Antibody Fv design against a DUF306 domain-containing protein from Rhabdobacter roseus

This site asks a binder to cover greasy side chains while accommodating the charged and polar groups beside them. On the target, a DUF306 domain-containing protein from Rhabdobacter roseus, a helix displays leucine and isoleucine close to two aspartates, and the surrounding strands and loops mix aromatic, sulfur-containing and amide side chains. Burying nonpolar surface is generally favorable, but a polar group taken out of water needs a new partner.

Target sequence: MKSTKYLVLALLALLLGCRREQEVSPEALKPLVGRWQLVAYEQNQGGVRTWVEVPAAEALILQVRFDGVLLDGQGLAWCCAPPAIQLNGTLIDIIPRAEVPRNLICDLADCMGCATLDLDLDADTLLLTSCNGGQMRYARVR

Starting Fv: VH: EVQLVESGGGLVQPGGSLRLSCAASGFDLSWFSMSWVRQAPGKGLEWVANIRRSGDEIYYLDSLKGRFTISRDNAKNSLYLQMNSLRAEDTAVYYCARDLTYQLLREPPWGQGTLVTVSS VL: DIQMTQSPSSLSASVGDRVTITCRASQGNDSLYAWYQQKPGKAPKLLLYAASILHSGVPSRFSGSGSGTDFTLTISSLQPEDFATYYCQQMTKDGSTFGQGTKVEIK

Predicted starting complex, target first:
């Protein structure tokens, strides 16, 4: 009798707690949300790794939506976006809360099928590392 | 600076063979799918072939299958087109080009082209 | 197979004119469309992709529209550097096809 009532209350509290723990709050994603301009990428040419700067006139935009969905500068799906990201070492599943507009360019993309992207965020600088180790540096757009 | 430089063109007799090379600099070729596109003198552009980053998926203009072979050597940052059983209608400037579909790097560089002349 | 029909094959225009070039594909499903500019002795340059998206660094006087199989490139006010040949391109998973080109000449 008492254990059944407390068990139901405990199960409800566990369900609410599990939902809260499984849901990524806007607070966790807030620093990442916004528009990001590609400013450099790393290349390997002849065994020499160098950073290549991207002129502002040629820069591409990565947009991060409130729910963590990755979009291009036109607000369409970012090609080869993985189902999860590693934000400063924390795994975050990307669960869309709104429609993700189709990007026809992605149908032609030659994707590696990465399970995650590593995102190293430091203030207004974002370092994106793909699963093959390729690195891209972004700056926040205001 | 991102560059693509084609070489290996020249005068060849019908039925002959030629191998074109494309050297990439200023970017890592292994990030991109690559294409060959040709343009006969006074004519329009014609897509020839495409090869994916790993080299495992290759596509050809149907009329060129069996005569032309696209390949890549990512370690040498280079793309190749082997052309066999050449015909007069293969006379063209041949360009190598980086694929348009890679959103992260929007500059779709083309080489300057290399002229292939097939004439008896 | 896919055919791309581009119109007109040539046109004469003056600086300041509005120029319109059309492209029709024989099939349009799951395809991307691009527009290129080419000057004599030079490699083509990308102007627009995905039918209407302006490539970085391309002047805003260039615009594109269309869907399905019918696509249009517009130059709102032709400039001296715009005298060139223009190509449309259809891209699919298995290959690509160019239109035959439109030469834009000074009147």
């Amino acid at each position: 009798m008492k254990s059944t009532k407390y068990l139901v209350l405990a199960l409800l509290a566990l369900l609410l707690g599990c939902r809260r723990e499984q849901e990524v709050s806007p607070e966790a994603l807030k620093p990442l949300v916004g528009r990001w301009q590609l400013v450099a990428y790393e290349q390997n040419q002849g065994g020499v790794r160098t950073w290549v700067e991207v002129p502002a006139a040629e820069a591409l935009i990565l947009q991060v939506r409130f729910d963590g969905v990755l979009l291009d500068g036109q607000g369409l799906a970012w090609c080869c976006a993985p189902p999860a990201i590693q934000l400063n070492g924390t795994l975050i599943d990307i669960i869309p809360r709104a429609e993700v507009p189709r990007n026809l360019i992605c149908d032609l993309a030659d994707c590696m099928g990465c399970a995650t992207l590593d995102l190293d965020l430091d203030a207004d600088t974002l370092l994106l590392t793909s699963c093959n180790g390729g690195q891209m540096r972004y700056a926040r757009v205001r | 600076e991102v560059q693509l430089v084609e070489s290996g063109g020249g005068l060849v007799q019908p039925g002959g063979s030629l191998r074109l090379s494309c050297a990439a600099s200023g970017f890592d070729l292994s990030w991109f799918s690559m294409s060959w596109v040709r343009q006969a003198p006074g004519k329009g552009l014609e897509w020839v072939a495409n090869i994916r980053r790993s080299g495992d998926e290759i596509y050809y203009l149907d009329s060129l299958k069996g005569r032309f072979t696209i390949s890549r050597d990512n370690a040498k940052n280079s793309l190749y087109l082997q052309m066999n059983s050449l015909r007069a209608e293969d006379t063209a400037v041949y360009y190598c080009a980086r694929d348009l579909t890679y959103q992260l790097l929007r500059e779709p560089p083309w080489g300057q082209g290399t002229l292939v002349t097939v004439s008896s | 197979d896919i055919q791309m029909t581009q119109s007109p094959s040539s046109l004469s225009a003056s600086v300041g004119d509005r120029v319109t070039i059309t492209c029709r594909a024989s099939q349009g499903n799951d395809s991307l469309y691009a527009w290129y500019q080419q000057k004599p002795g030079k490699a083509p340059k990308l102007l627009l992709y995905a039918a209407s998206i302006l490539h970085s660094g391309v002047p805003s006087r260039f615009s594109g529209s269309g869907s399905g199989t019918d696509f249009t490139l517009t130059i709102s006010s032709l400039q001296p550097e715009d005298f060139a040949t223009y190509y449309c391109q259809q891209m699919t998973k298995d290959g690509s096809t160019f239109g035959q080109g439109t030469k834009v000449e000074i009147k």

Nothing here is measured: all structures and outcomes come from a prediction model. HC and LC mark the binder's heavy and light chains, each numbered sequentially. Every trial is made on, and compared with, the best design so far, called the incumbent.

Trial 1. After HC D28I, LC L32F and LC A50Y, the binder is predicted to lose affinity relative to the starting design, which remains the incumbent. Before the swaps, LC Leu32 rests on target Leu104, Ile105 and Leu108, LC Ala50 meets target Ile105, and HC Asp28 grazes target Gln43 and Asn44. The variant cannot be placed reliably, so its contacts are unknown. Two new aromatic rings may crowd the helix, but no single swap can be blamed.

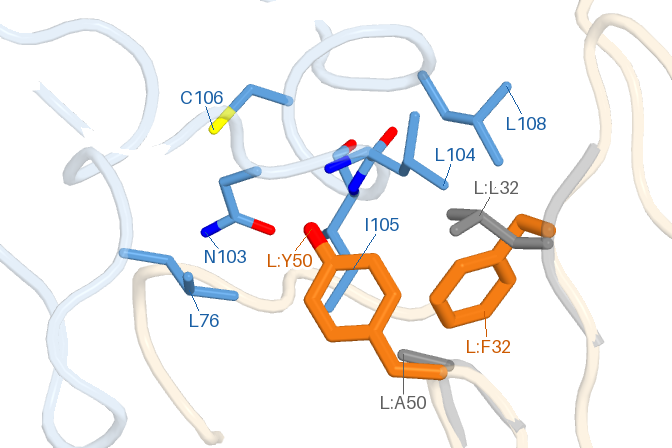
LC L32F and A50Y, laid onto the earlier design's pose, with old side chains in gray, new ones in orange and target residues, including Leu104, Ile105 and Leu108, in blue. Throughout, dashed lines are the polar contacts of just the one model drawn; the description keeps to bonds found in a majority of the models.

Trial 2. Against the target, HC R106Q makes for an essentially unchanged binder in the model, and is not kept. HC Arg106, in CDR-H3, has no stable contact at this stage, and glutamine only brushes target Val54 and Glu58. Nearby, HC Gln103 takes over target Met136 from HC Leu104, and HC Leu105 reaches target Leu60, with no evident net benefit.

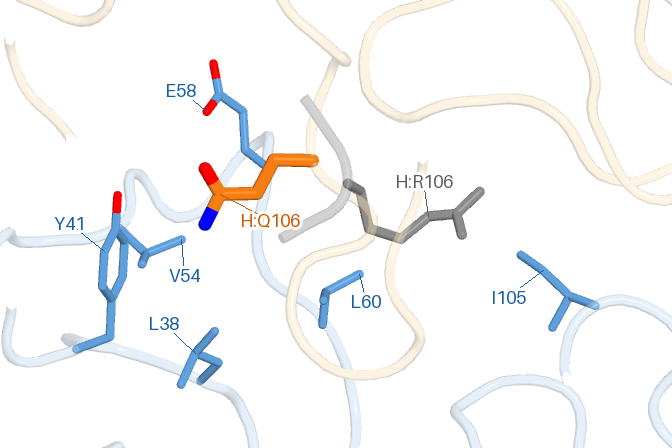
HC R106Q, with target residues including Tyr41, Val54, Glu58 and Leu60.

Trial 3. If LC K93P is made, predicted binding is comparable, and the incumbent stays. The CDR-L3 lysine skims target Leu108, while proline skims both Asp107 and Leu108, suggesting a peripheral position. A new hydrogen bond from HC Asn77 to target Gln45 makes no apparent difference.

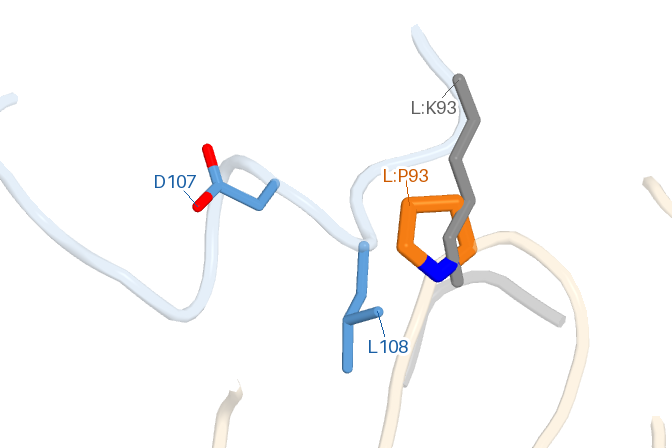
LC K93P beside target Asp107 and Leu108.

Trial 4. After HC S33A, LC L32V and LC M91E, the binder shows a predicted gain in affinity and becomes the incumbent. Alanine gives up the hydrogen bond from HC Ser33 to target Asp110. The smaller LC Val32 still covers target Leu104, Ile105 and Leu108, and LC Glu91 lies against Leu108 as methionine does, presumably through its methylene groups. HC Leu104 also gains contact with target Tyr41. A better overall fit may outweigh the lost bond, though the credit cannot be divided among the swaps.

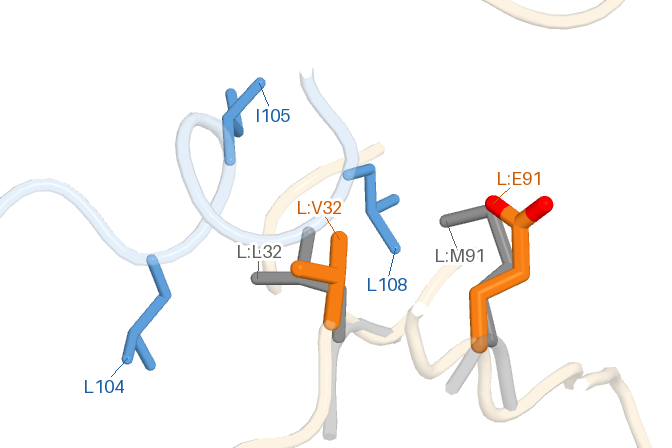
LC L32V and M91E with target Leu104, Ile105 and Leu108.

Trial 5. HC Q103N makes for a binder of about the same computed affinity, so glutamine stays. In the incumbent, this CDR-H3 residue lies against target Trp78 and Met136. The shorter asparagine keeps Trp78 and trades Met136 for target Cys79, hydrogen bonding to its backbone. The salt bridge from LC Asp30 to target Arg102 is lost. Either amide appears to suit this partly polar patch.

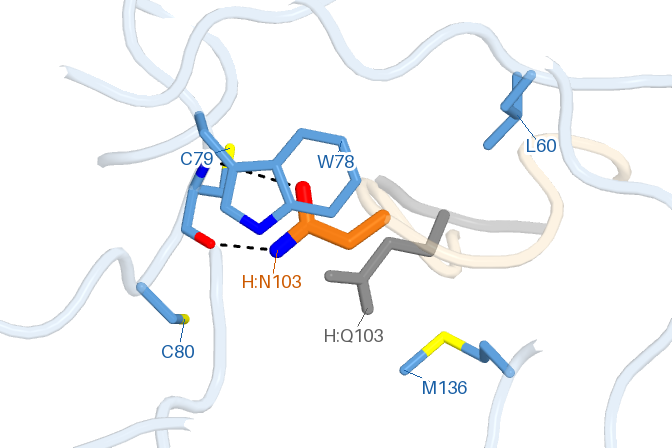
HC Q103N with target Leu60, Trp78, Cys79, Cys80 and Met136.

Trial 6. With LC K93V, binding is expected to be comparable, and the swap is not carried forward. Valine, like lysine, only just reaches target Asp107 and Leu108, so removing the charge changes little locally. Elsewhere, HC Arg53 adds a hydrogen bond to the backbone of target Cys111.

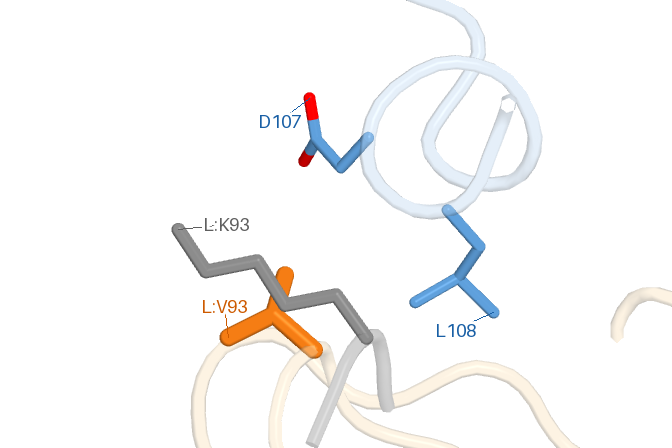
LC K93V next to target Asp107 and Leu108.

Trial 7. After HC L100P, modelled affinity is on a par with the incumbent, which stays. Neither residue holds a contact with the target, although proline restricts the backbone and could reshape CDR-H3. HC Asp28 and Trp31 pick up target Tyr41, and HC Leu104 picks up target Leu38, while HC Tyr102 leaves target Cys79. These shifts may offset one another.

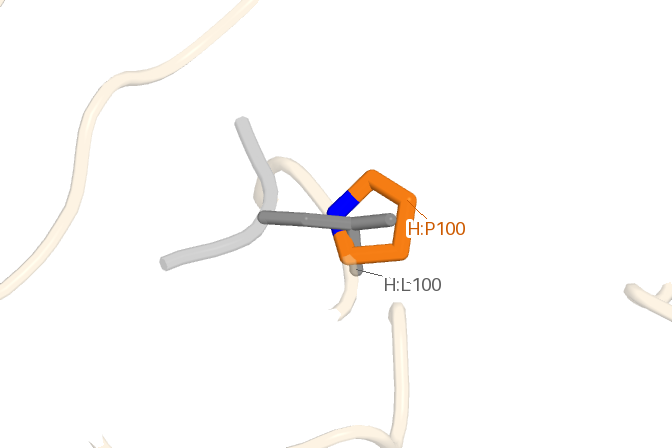
HC L100P, with no target residue near enough to draw.

Trial 8. LC S56F makes for a binder predicted to be about as good as the incumbent, and serine is retained. In CDR-L2, the serine hydrogen bonds to the backbone of target Ala57 and leans on target Glu58. Phenylalanine instead lies on target Val54 and Pro55, apparently exchanging a polar interaction for nonpolar contact of similar worth.

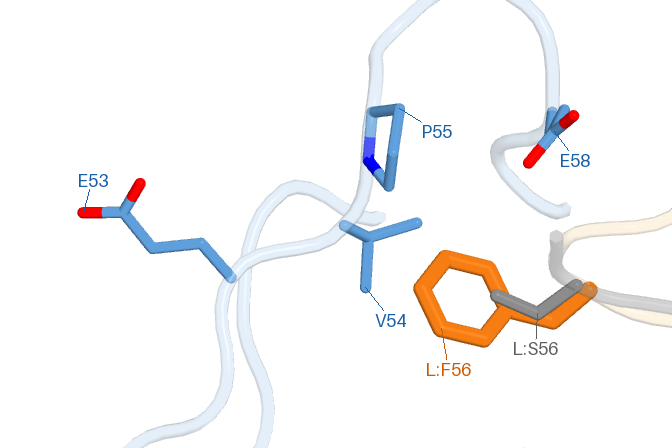
LC S56F, with the old binder laid onto the new pose, near target Glu53, Val54, Pro55 and Glu58.

Trial 9. If HC W31D is made, binding is predicted to be better, and the variant becomes the incumbent. The CDR-H1 tryptophan sits on target Gly134, whereas aspartate lightly touches target Asn44 and Asn132. Backbone hydrogen bonds appear from HC Gly26 to target Gln43 and from HC Asp28 to target Asn44, although HC Arg52 and LC Ser56 lose their bonds to the target backbone. Removing the bulky ring plausibly lets the loop settle against the target strand.

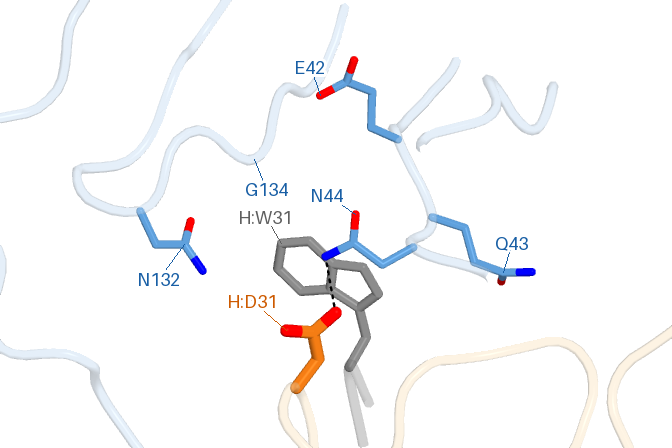
HC W31D with target residues including Gln43, Asn44, Asn132 and Gly134.

Trial 10. After LC K93V on this newer incumbent, the binder shows a computed loss in affinity, so lysine stays. Valine now presses on target Asp107, which lysine only grazes, but HC Tyr102 loses target Leu108 and LC Asp30 loses target Leu104. Poorer coverage of the helix may be the cost. The same swap is neutral in trial 6, so its effect seems to depend on the rest of the binder.

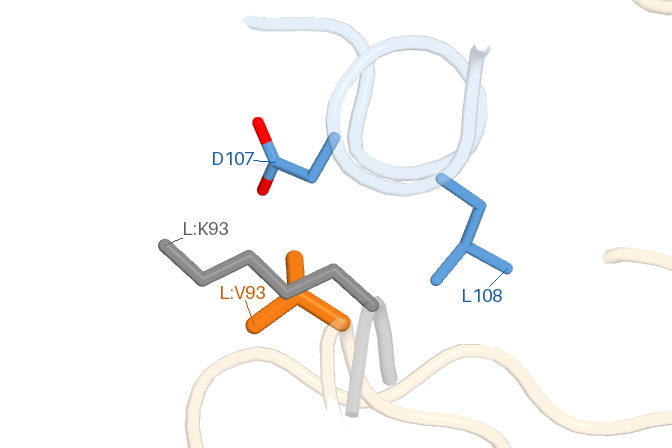
LC K93V with target Asp107 and Leu108.

Trial 11. Against the target, HC T101D makes for a better binder in the prediction, and is carried forward. Neither threonine nor aspartate at this CDR-H3 position keeps a stable target contact here. LC Ala50 loses target Ile105, and LC Ile53 loses target Gln74. The contacts do not explain the gain.

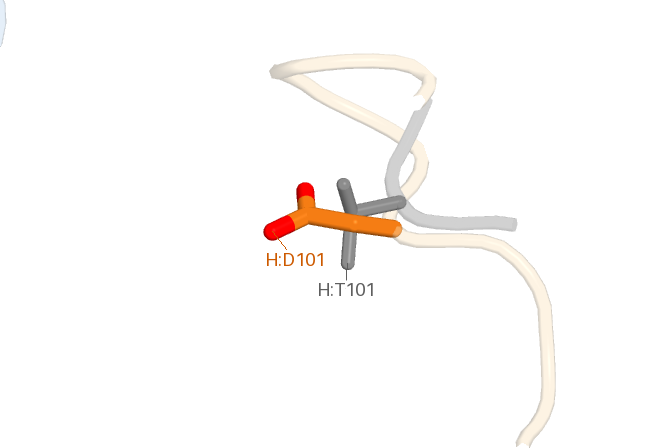
HC T101D, with no target residue within drawing distance.

Trial 12. If HC R53W, HC Y102P, LC Y49R and LC S56R are made together, binding is expected to be poorer, and none is kept. Tryptophan at HC 53 still contacts target Asp110 and Met112 but cannot form arginine's salt bridge to Asp110. Proline at HC 102 retains target Cys79 and Ala109 but lacks tyrosine's reach to Ile105 and Leu108. LC Arg49 stays on target Ile105, while LC Arg56 touches target Glu58 without serine's hydrogen bond. The lost charge pair and helix coverage are plausible causes, but neither is tested alone.

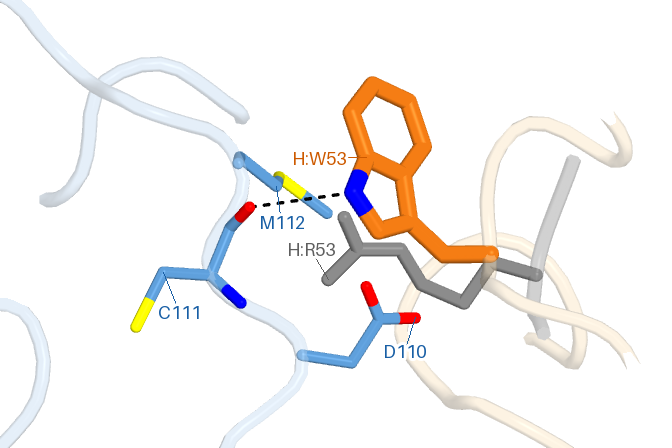
HC R53W with target Asp110, Cys111 and Met112.

Trial 13. After LC S31G, predicted affinity is level with the incumbent, which is retained. Serine and glycine both make only glancing contact with target Leu104, so this CDR-L1 hydroxyl seems to contribute little.

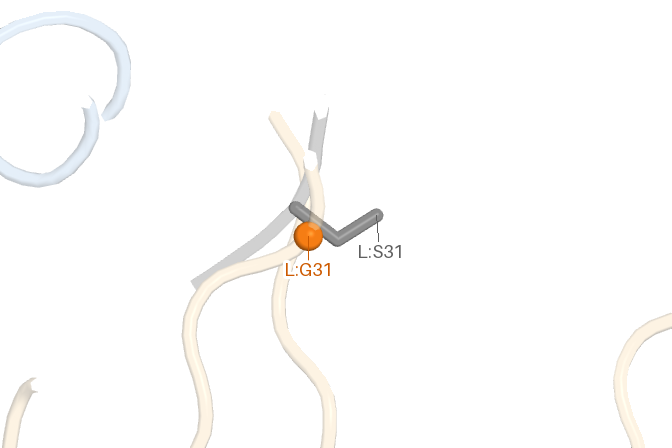
LC S31G, with no target residue close enough to be shown.

Trial 14. Together, HC F27T, HC R52H, LC D30G and LC S56I make for a better binder by prediction, and all four are kept. In CDR-H2, HC Arg52 merely lies against target Asp110, whereas histidine also hydrogen bonds to it. The other swaps shed polar contacts. HC 27 loses its backbone bond with target Asn44, LC 30 loses its salt bridge with target Arg102, and LC Ile56 rests on target Glu58 without a hydrogen bond. Bonds from HC Asp28 to target Asn44 and from HC Arg53 to target Cys111 also disappear. The histidine bond is an attractive explanation, but its share is not isolated.

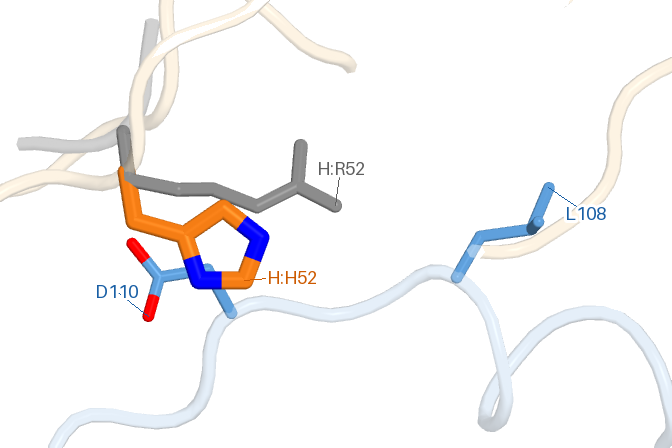
HC R52H with target Leu108 and Asp110.

Trial 15. With HC D28N, LC Y49P and LC I56L, modelled binding is comparable, and the incumbent stands. HC 28 loses its faint contact with target Asn44, and proline at LC 49 scarcely reaches target Ile105, which tyrosine covers. Leucine at LC 56 keeps target Glu58 and adds Leu60. Nonpolar contact gained in one place may balance that lost in another.

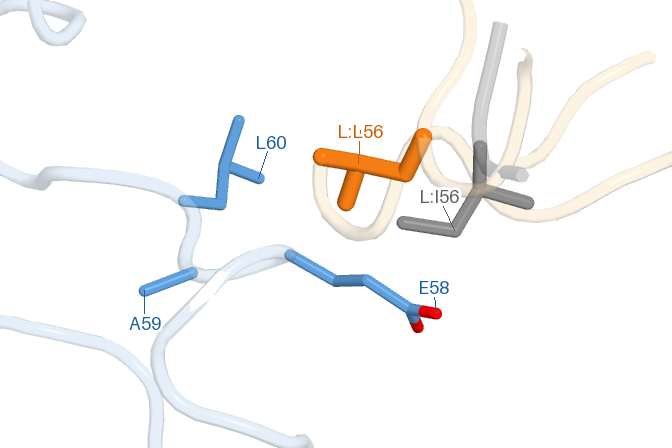
LC I56L with target Glu58, Ala59 and Leu60.

Trial 16. After HC L105E, the binder shows a large predicted loss in affinity, and leucine is kept. This CDR-H3 leucine nestles against target Leu60, which glutamate hardly touches. HC Arg106 also leaves target Tyr41 for target Leu60 and the backbone of Ala59. The likely penalty is the replacement of a hydrophobic contact with a carboxylate, which is costly to shield from water.

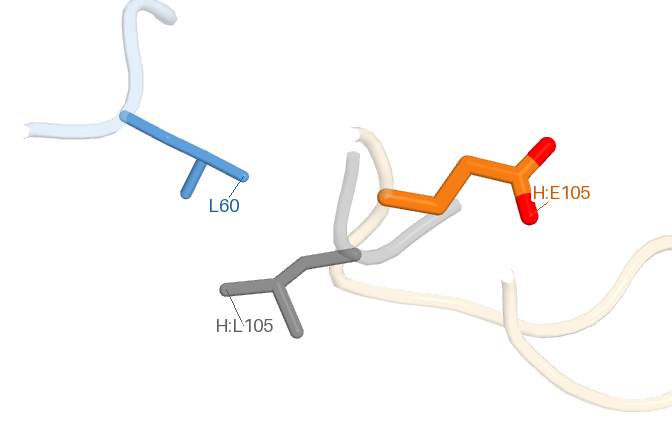
HC L105E beside target Leu60.

The best design overall is that of trial 14. It carries HC F27T, W31D, S33A, R52H and T101D, with LC D30G, L32V, S56I and M91E. It is predicted to bind far better than the starting design, and its interface is modelled with confidence.

Final Fv: VH: EVQLVESGGGLVQPGGSLRLSCAASGTDLSDFAMSWVRQAPGKGLEWVANIHRSGDEIYYLDSLKGRFTISRDNAKNSLYLQMNSLRAEDTAVYYCARDLDYQLLREPPWGQGTLVTVSS VL: DIQMTQSPSSLSASVGDRVTITCRASQGNGSVYAWYQQKPGKAPKLLLYAASILHIGVPSRFSGSGSGTDFTLTISSLQPEDFATYYCQQETKDGSTFGQGTKVEIK

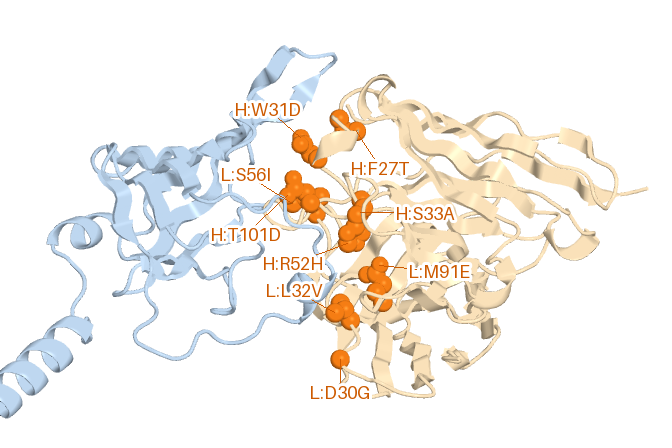
The whole final complex, with the target in pale blue, the binder in pale orange and side chains that differ from the start as orange spheres.

The predictions favor a binder that covers the target's nonpolar patches with CDR-H3 and the light chain. HC Tyr102 spans target Cys79, Ile105, Leu108 and Ala109, HC Leu104 meets target Tyr41 and Met136, and HC Leu105 meets target Leu60. The case for a hydrophobic side chain is clearest at HC 105. The compact LC Val32, the ring of LC Tyr49 and LC Glu91 complete the cover over the target helix.

Around these patches, the favored design supplies polar partners. Target Asp110 takes a hydrogen bond from HC His52 and a salt bridge from HC Arg53. An amide at HC 103 lies on target Trp78 and bonds to the backbone of Cys79. At HC 31, a small polar aspartate is preferred to tryptophan and ends up bonded to target Asn132. HC Arg106 bonds to target Tyr41, although glutamine is tolerated there in the starting design, and LC 56 accepts several kinds of side chain.

The predictions argue most strongly against an acidic residue facing target Leu60, and also against valine at LC 93 once HC Asp31 is present. More tentatively, because the swaps come in groups, they discourage aromatic bulk at LC 32 and 50 and the removal of HC Arg53 and Tyr102.